A binder to this site on the N-acetylmuramoyl-L-alanine amidase of a Caloramator species faced a mixed chemical problem. Strand backbones needed hydrogen-bond partners, nonpolar helix faces needed cover, and charged side chains lay close to both. All structures and binding outcomes described here were estimated by computation, and none was measured.

Target, possibly a single domain of the enzyme: MDGGAVGKSGTIEKNINLEIAKKLKAYIEEGGDVCIMIREVDEGLYSQLNTLETKKRQDLKKRKDIINEYKADAFVSIHLNSFPQAQYYGAQVFYPKGDKDSELFAKIVQEELIKILNRNNKRIEKGTDDYYIIKNNNIPSILVECGFLSNPEEEKLLNDPNYQNKIAWALYYGIMKYFATYKNDTHQ

Starting 66-residue minibinder: MKREFYSSSANVELLMKKMREAFGDTDDEELRKEIKEFRKIIRKARRYRIRRGRRLKVVIFDEDDQ

Structure prediction before any mutation:
């Protein structure tokens, strides 16, 4: 397992995603809420299962089951994008096609990312069926491509702890804004 | 009221410090606007938690999902 996409200067996606996730977790916990990083739970699971590549789909299903076990209120997947052409840039948030709560969540987060990262990003949130881990979770679920590792300028930014902190703040504020501003409670 | 003992002021001060670090290249007027809006959001999130009787639980996935 290579740890995801690799940038032209040797940047490993998995390491950047971990740093962003840690910063987001710290924000959530400082705000008085609970954050579960699947990586921390999965380390125990993988040591028991002695996992192989042929088992990855079964393990992803187990990760979704963790969402139900913990009675989670929201799911955020953190990734970096990559494309053969180096000129593409800009964070983009994806949600399960047809999921209105996740669409609103994605829209809020996309707007916050555009604002704080200040990169003239014109992208909008996008509905897709491509990502198994966000489909059918029964809670607001998004996948965030935080930038393009294939873009040299963004690769440099993504390695910068201050830029990572901006991403983490946008994610945190987007979560807070979604739950604080919008009605999700059907008991009235 | 159990919400009277929730110490959001200390957490808010640390969150505001971290927010200022994240907005470090933003001019002071825009930062003041963002701080004001953030305070509104945190107040509403407190009411949401009271209505539900529990804290938010957020799951983060940051690994490659081939």
């Amino acid at each position: 397992m290579d740890g995801g996409a690799v940038g032209k200067s040797g940047t490993i996606e998995k390491n950047i995603n971990l740093e962003i996730a840690k910063k987001l977790k710290a924000y959530i916990e400082e705000g008085g809420d609970v954050c579960i990083m699947i990586r921390e739970v999965d380390e125990g699971l993988y040591s028991q299962l002695n996992t192989l590549e042929t088992k990855k789909r079964q393990d992803l299903k187990k990760r979704k089951d963790i969402i139900n076990e913990y009675k989670a209120d929201a799911f955020v997947s953190i990734h970096l994008n990559s494309f053969p052409q180096a000129q593409y840039y800009g964070a983009q948030v994806f949600y399960p096609k047809g999921d209105k709560d996740s669409e609103l969540f994605a829209k809020i987060v996309q707007e916050e990312l555009i604002k704080i990262l200040n990169r003239n990003n014109k992208r909008i949130e996008k509905g897709t069926d491509d990502y198994y881990i966000i489909k059918n979770n029964n809670i607001p679920s998004i996948l965030v491509e935080c930038g393009f590792l294939s873009n040299p300028e963004e690769e440099k930014l993504l390695n910068d702890p201050n830029y990572q902190n901006k991403i983490a703040w946008a994610l945190y504020y987007g979560i807070m804004k979604y739950f604080a501003t919008y009605k999700n409670d059907t008991h009235q | 009221m159990k919400r009277e003992f929730y110490s959001s002021s200390a957490n808010v001060e640390l969150l505001m410090k971290k927010m200022r670090e994240a907005f470090g290249d933003t001019d002071d007027e825009e930062l003041r606007k963002e701080i004001k809006e953030f305070r509104k959001i945190i107040r509403k999130a407190r009411r949401y938690r009271i209505r539900r009787g529990r804290r938010l639980k957020v799951v983060i996935f940051d690994e490659d999902d081939q």

The binder laid two helices against the target and paired a strand, residues 57 to 61, with target strands on either side. Each trial made replacements in the working design, the best so far, and was compared with it.

## Trial 1: Positions 11, 14, 56 and 62

The replacements Asn11 to Pro, Leu14 to Gln, Leu56 to Tyr and Asp62 to Lys were together predicted to be neutral. The first two nearly lost touch with target Glu30, and Lys62 gave up a salt bridge to target Arg39 while gaining a backbone hydrogen bond to target Ile38. Tyr56 preserved the old backbone pairing. Gains may have offset losses, and the working design stayed.

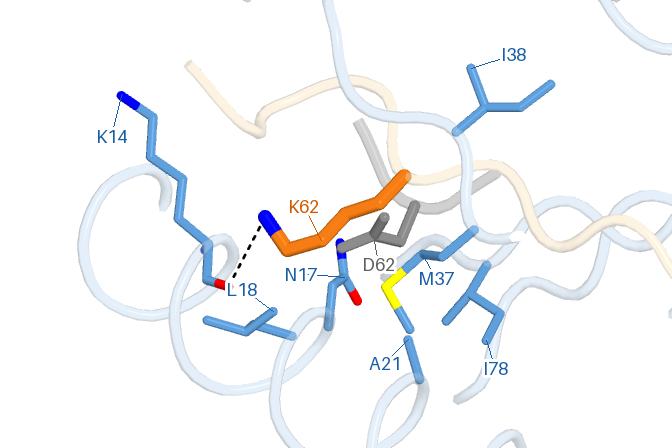
Asp62 to Lys near target Asn17, Leu18 and Ile38, with the old side chain gray, the new one orange and target residues blue. Here and below, any dashes link polar atoms that lie close in one sampled model; a bond that most other predictions lack is treated as absent in the text.

## Trial 2: Positions 10 and 57

Ala10 to Thr with Lys57 to Arg was expected to leave affinity about the same. Thr10 gained a hydrogen bond to the backbone of target Gly31, but its neighbor Asn11 lost one to target Glu30. Arg57 still paired with target Asp73, though it released Tyr70 and Ala74. Neither replacement was kept.

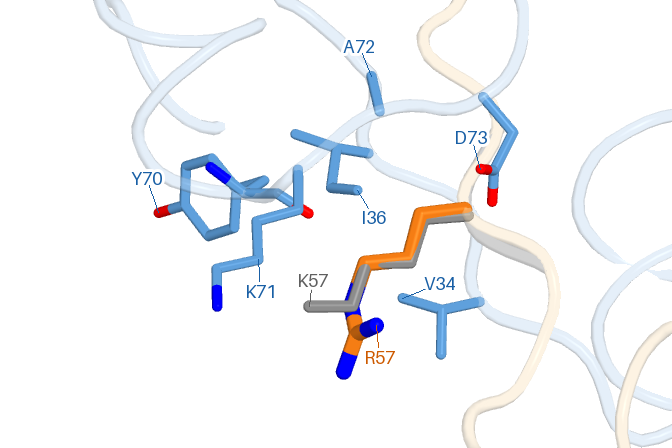
Lys57 to Arg beside target Val34, Tyr70 and Asp73.

## Trial 3: Positions 4 and 64

Glu4 to Val and Asp64 to Val were together predicted to be neutral. Position 4 had no lasting target contact in either form. Val64 extended its packing from target Gly4 to Gly3, Glu13 and Lys14, a largely polar patch that probably offered little to a nonpolar side chain. Both were set aside.

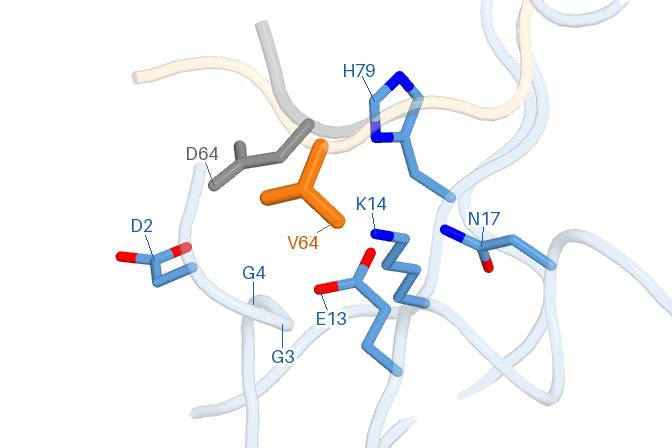
Asp64 to Val near target Gly3, Gly4, Glu13 and Lys14.

## Trial 4: Positions 41, 51, 56 and 57

The variant carrying Ile41 to Glu, Arg51 to Trp, Leu56 to Ile and Lys57 to Ala was expected to be a much weaker binder. It could not be placed reliably on the target, so its contacts were unknown. Glu41 may have introduced a charge where isoleucine had covered target Tyr173 and Met176, and Ala57 lacked lysine's reach toward target Tyr70. No single cause could be assigned, and the set was dropped.

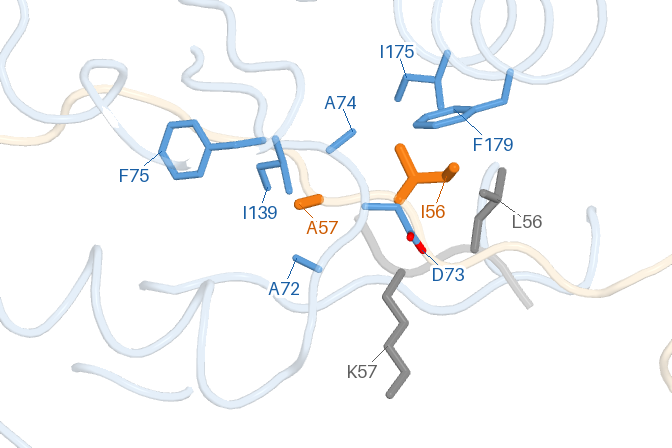
Leu56 to Ile and Lys57 to Ala, laid onto the earlier design's pose near target Asp73, Ala74 and Phe179.

## Trial 5: Positions 1, 22 and 41

Met1 to Gln, Ala22 to Val and Ile41 to Val were predicted to stabilize the complex. Alanine at 22 had only grazed the target, whereas the larger valine rested on target Trp169. Val41 retained isoleucine's contacts with target Tyr173, Met176 and Lys177, and position 1 stayed clear of the interface. Better cover of the tryptophan was a plausible explanation, though it was not isolated. All three entered the working design.

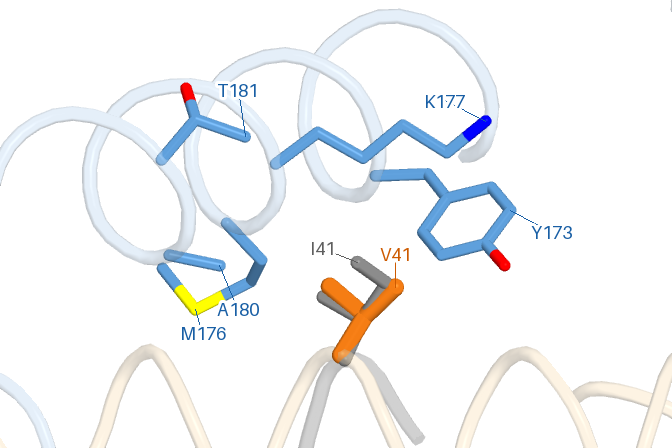
Ile41 to Val against target Tyr173, Met176 and Lys177.

## Trial 6: Positions 48, 55, 57 and 58

Tyr48 to Leu, Arg55 to Pro, Lys57 to Arg and Val58 to Ile were expected to make little difference to affinity. Leu48 held target Phe179 but lost Tyr182, and Pro55 still lay against target Asp33 and Val34. Arg57 and Ile58 preserved most of the strand pairing, with Ile58 meeting target Ile28 and Ile175 as valine had. These largely equivalent replacements were not adopted.

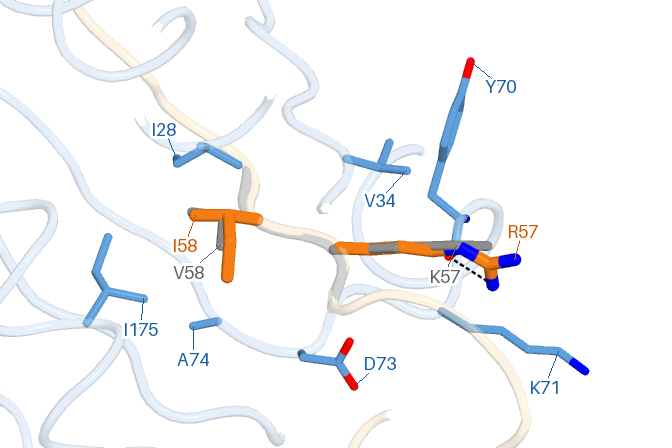
Lys57 to Arg and Val58 to Ile among target Ile28, Val34, Asp73 and Ile175.

## Trial 7: Positions 15, 34, 38 and 41

Leu15 to Ala, Glu34 to Leu, Phe38 to Met and Val41 to Ala were predicted to be strongly deleterious as a group. Ala15 lost all of leucine's packing, including that on target Tyr27 and Tyr172, and Leu34 could not form the salt bridge to target Lys115. Met38 withdrew from target Tyr172 and Ala41 from target Met176. Both helices thus covered less nonpolar surface, a likely source of the loss. The working design was retained.

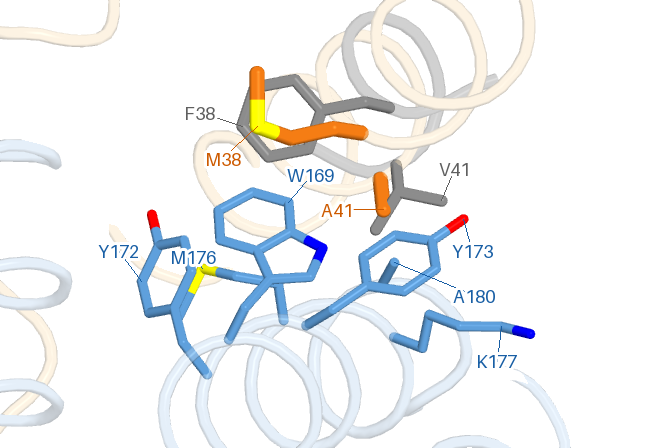
Val41 to Ala and Phe38 to Met facing target Trp169, Tyr172, Tyr173 and Met176.

## Trial 8: Positions 23, 49, 56 and 60

Combining Phe23 to Ile, Arg49 to Phe, Leu56 to Pro and Ile60 to Val was expected to enhance affinity. Position 49 exchanged a salt bridge with target Asp33 for packing on target Asp73, Phe179 and Tyr182. Exposed salt bridges compete with water, so covering aromatic rings may have been worth more. Pro56 kept the backbone bond to target Val34, and Val60 traded target Met37 for Ala21. Ile23 left target Ile116, which binder Val22 now touched. All four were carried forward, their separate shares unresolved.

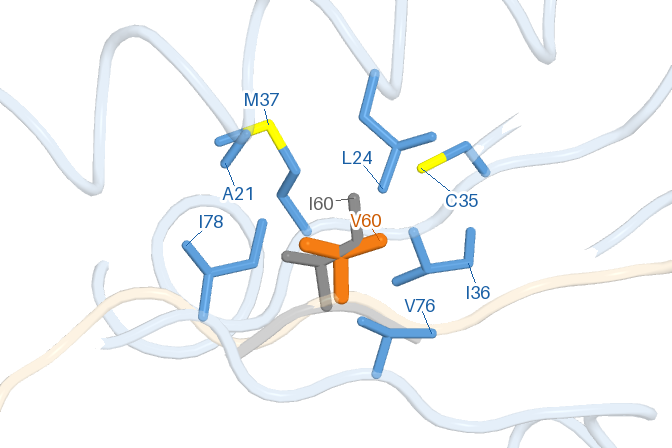
Ile60 to Val among target Ala21, Leu24, Cys35 and Ile78.

## Trial 9: Positions 15 and 58

Leu15 to His with Val58 to Glu was predicted to destabilize the complex severely. Neither new residue held a lasting target contact. Val58 had lain against target Ile28, Ile175 and Phe179, where burying a carboxylate would be costly, and its backbone bonds to target Val34 and Ile36 also vanished. His15 lost leucine's hold on target Tyr172, so either replacement could have contributed. Both were discarded.

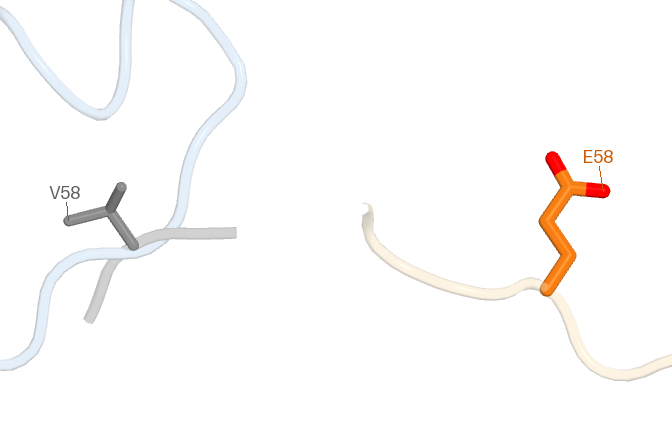
Val58 to Glu, with the old binder laid onto the new pose and no target residue close enough to draw.

## Trial 10: Positions 15, 34 and 61

The set Leu15 to Met, Glu34 to Asp and Phe61 to Leu was predicted to be neutral. Met15 kept leucine's contacts and also reached target Tyr27 and Trp169, suggesting that this position suited a sizable aliphatic side chain. The shorter Asp34 lost the salt bridge to target Lys115, while Leu61 reproduced phenylalanine's contacts. The working design did not change.

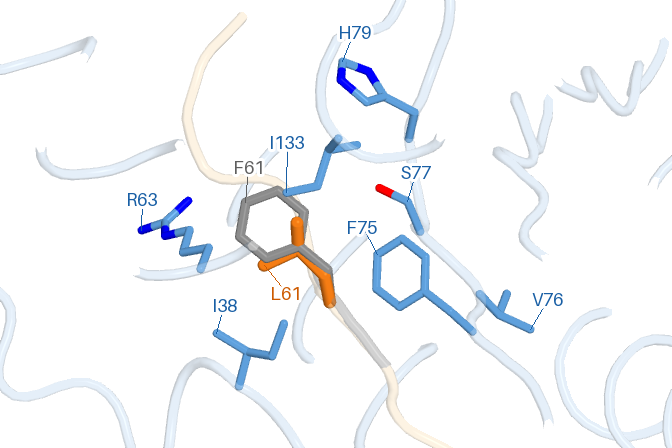
Phe61 to Leu among target Ile38, Arg63, Phe75 and Ile133.

## Trial 11: Positions 47, 58, 61 and 62

Arg47 to Glu, Val58 to Ile, Phe61 to Tyr and Asp62 to Val were expected to have no appreciable effect on affinity. Position 47 remained peripheral, and Ile58 again matched valine. Tyr61 added a hydrogen bond to target Arg63, while Val62 lost the salt bridge to target Arg39 but paired with the backbone of target Ile38 and Glu40. None was kept.

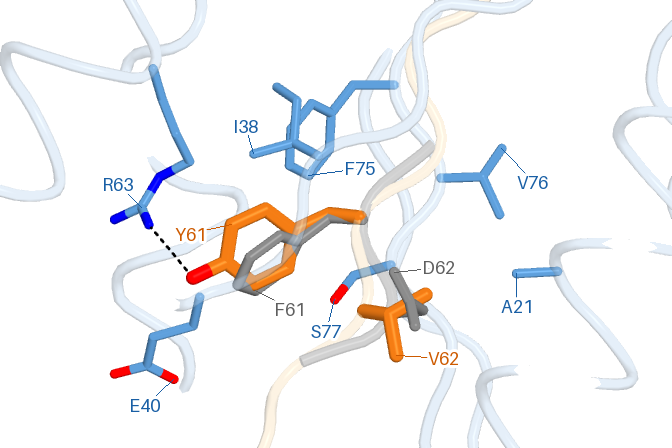
Phe61 to Tyr and Asp62 to Val near target Ile38, Glu40, Arg63 and Phe75.

## Trial 12: Positions 9 and 61

With Ser9 to Glu and Phe61 to His, the design was expected to be a stronger binder. His61 no longer packed on target Arg63, but kept the strand pairing and added a hydrogen bond to target Ser77. A small polar ring seemed suited to a pocket containing both a hydroxyl and nonpolar groups. Glu9 made no lasting target contact, although an indirect effect was possible. Both joined the working design.

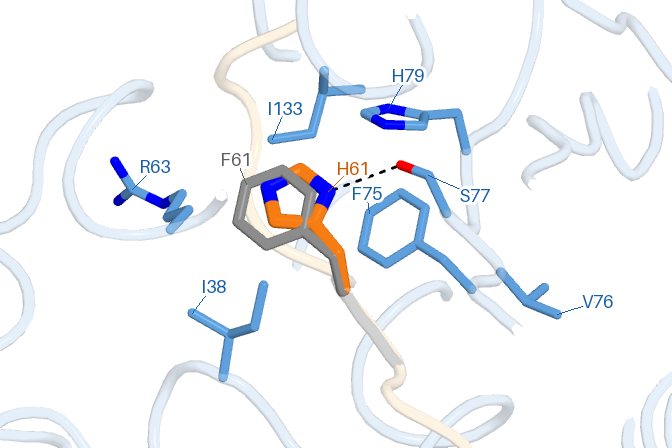
Phe61 to His beside target Ile38, Phe75, Ser77 and Ile133.

## Trial 13: Positions 5 and 62

Phe5 to Ser and Asp62 to Val were expected to reduce affinity. Position 5 lay outside the interface, and Val62 lost the salt bridge to target Arg39 along with packing on target Leu18 and Ala21. Yet variants with valine or lysine here had been predicted neutral, so those losses alone did not explain the result. The surrounding sequence or Ser5 may have mattered. The pair was dropped.

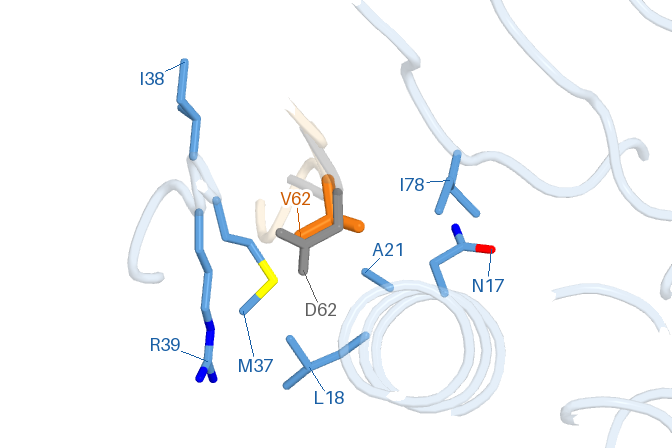
Asp62 to Val near target Asn17, Leu18, Ala21 and Arg39.

## Trial 14: Positions 19, 46, 49 and 52

Met19 to Ile, Arg46 to Ala, Phe49 to His and Arg52 to Lys were jointly predicted to be deleterious. Ile19 stayed on target Trp169, but His49 lost phenylalanine's packing on target Phe179 and Tyr182. Ala46 could not hydrogen-bond to the backbone of target Gly31, and Lys52 exchanged a salt bridge with target Asp185 for contact with Tyr182. Any of these losses could have counted, and the working design stood.

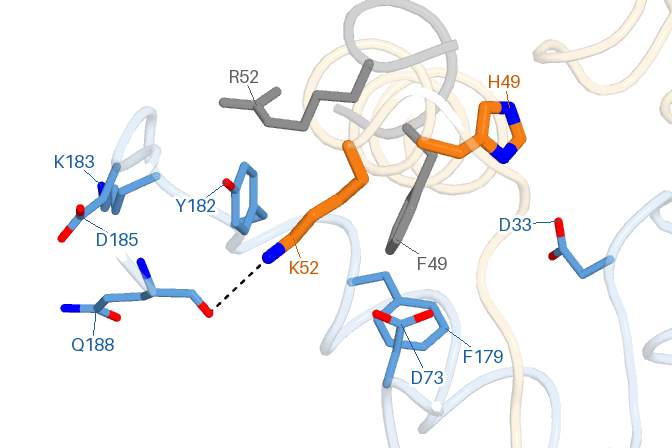
Arg52 to Lys and Phe49 to His near target Asp73, Phe179, Tyr182 and Asp185.

## Trial 15: Positions 49, 59 and 66

Phe49 to Lys, Val59 to Ala and Gln66 to Asn were expected to give a weaker binder. Lys49 restored the salt bridge to target Asp33 but left the aromatic patch. Ala59 kept its backbone bonds while losing packing on target Ile38, Ala72 and Phe75, and Asn66 lost backbone pairing with target Tyr132 and Ile133. Reduced nonpolar burial probably contributed, and none was retained.

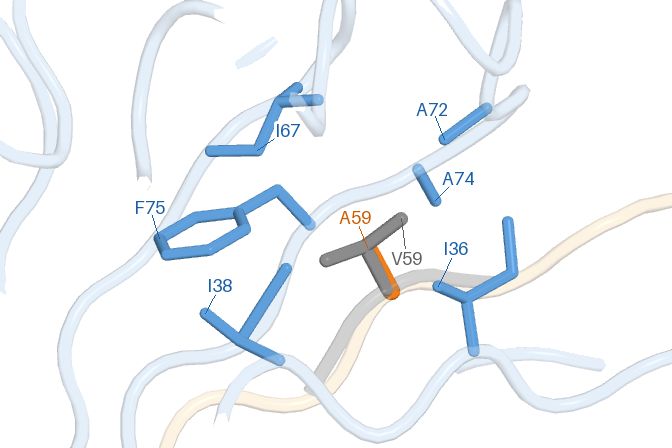
Val59 to Ala among target Ile38, Ala72 and Phe75.

## The resulting design

The best design came from trial 12 and included the replacements of trials 5 and 8. It had a confidently modelled interface and was expected to be a much stronger binder than the starting design.

Final sequence: QKREFYSSEANVELLMKKMREVIGDTDDEELRKEIKEFRKVIRKARRYFIRRGRRPKVVVHDEDDQ

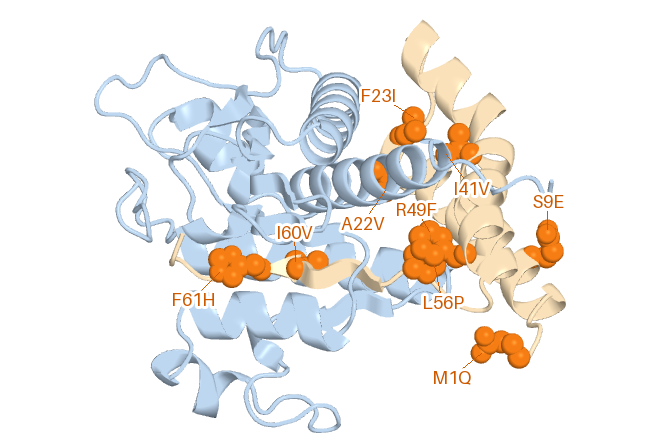
The whole final complex, with the target pale blue, the binder pale orange and side chains differing from the start as orange spheres.

Because replacements came in groups, the preferences at single positions remained inferences. The predictions favored a binder strand paired with target residues 34 to 38 and 73 to 78, carrying valine or isoleucine at 58 and valine at 59 and 60. At 61 they favored histidine, within reach of target Ser77, while leucine and tyrosine were tolerated.

On the binder's helices, they favored nonpolar cover for the target face from Trp169 to Tyr182: leucine or methionine at 15, valine at 22 and 41, and phenylalanine at 38 and 49. Salt bridges from binder positions 34 and 62 appeared more negotiable. The changes to avoid, on these predictions, were a charge at 41 or 58, alanine at 15, 41 or 59, and a polar side chain at 15 or 49.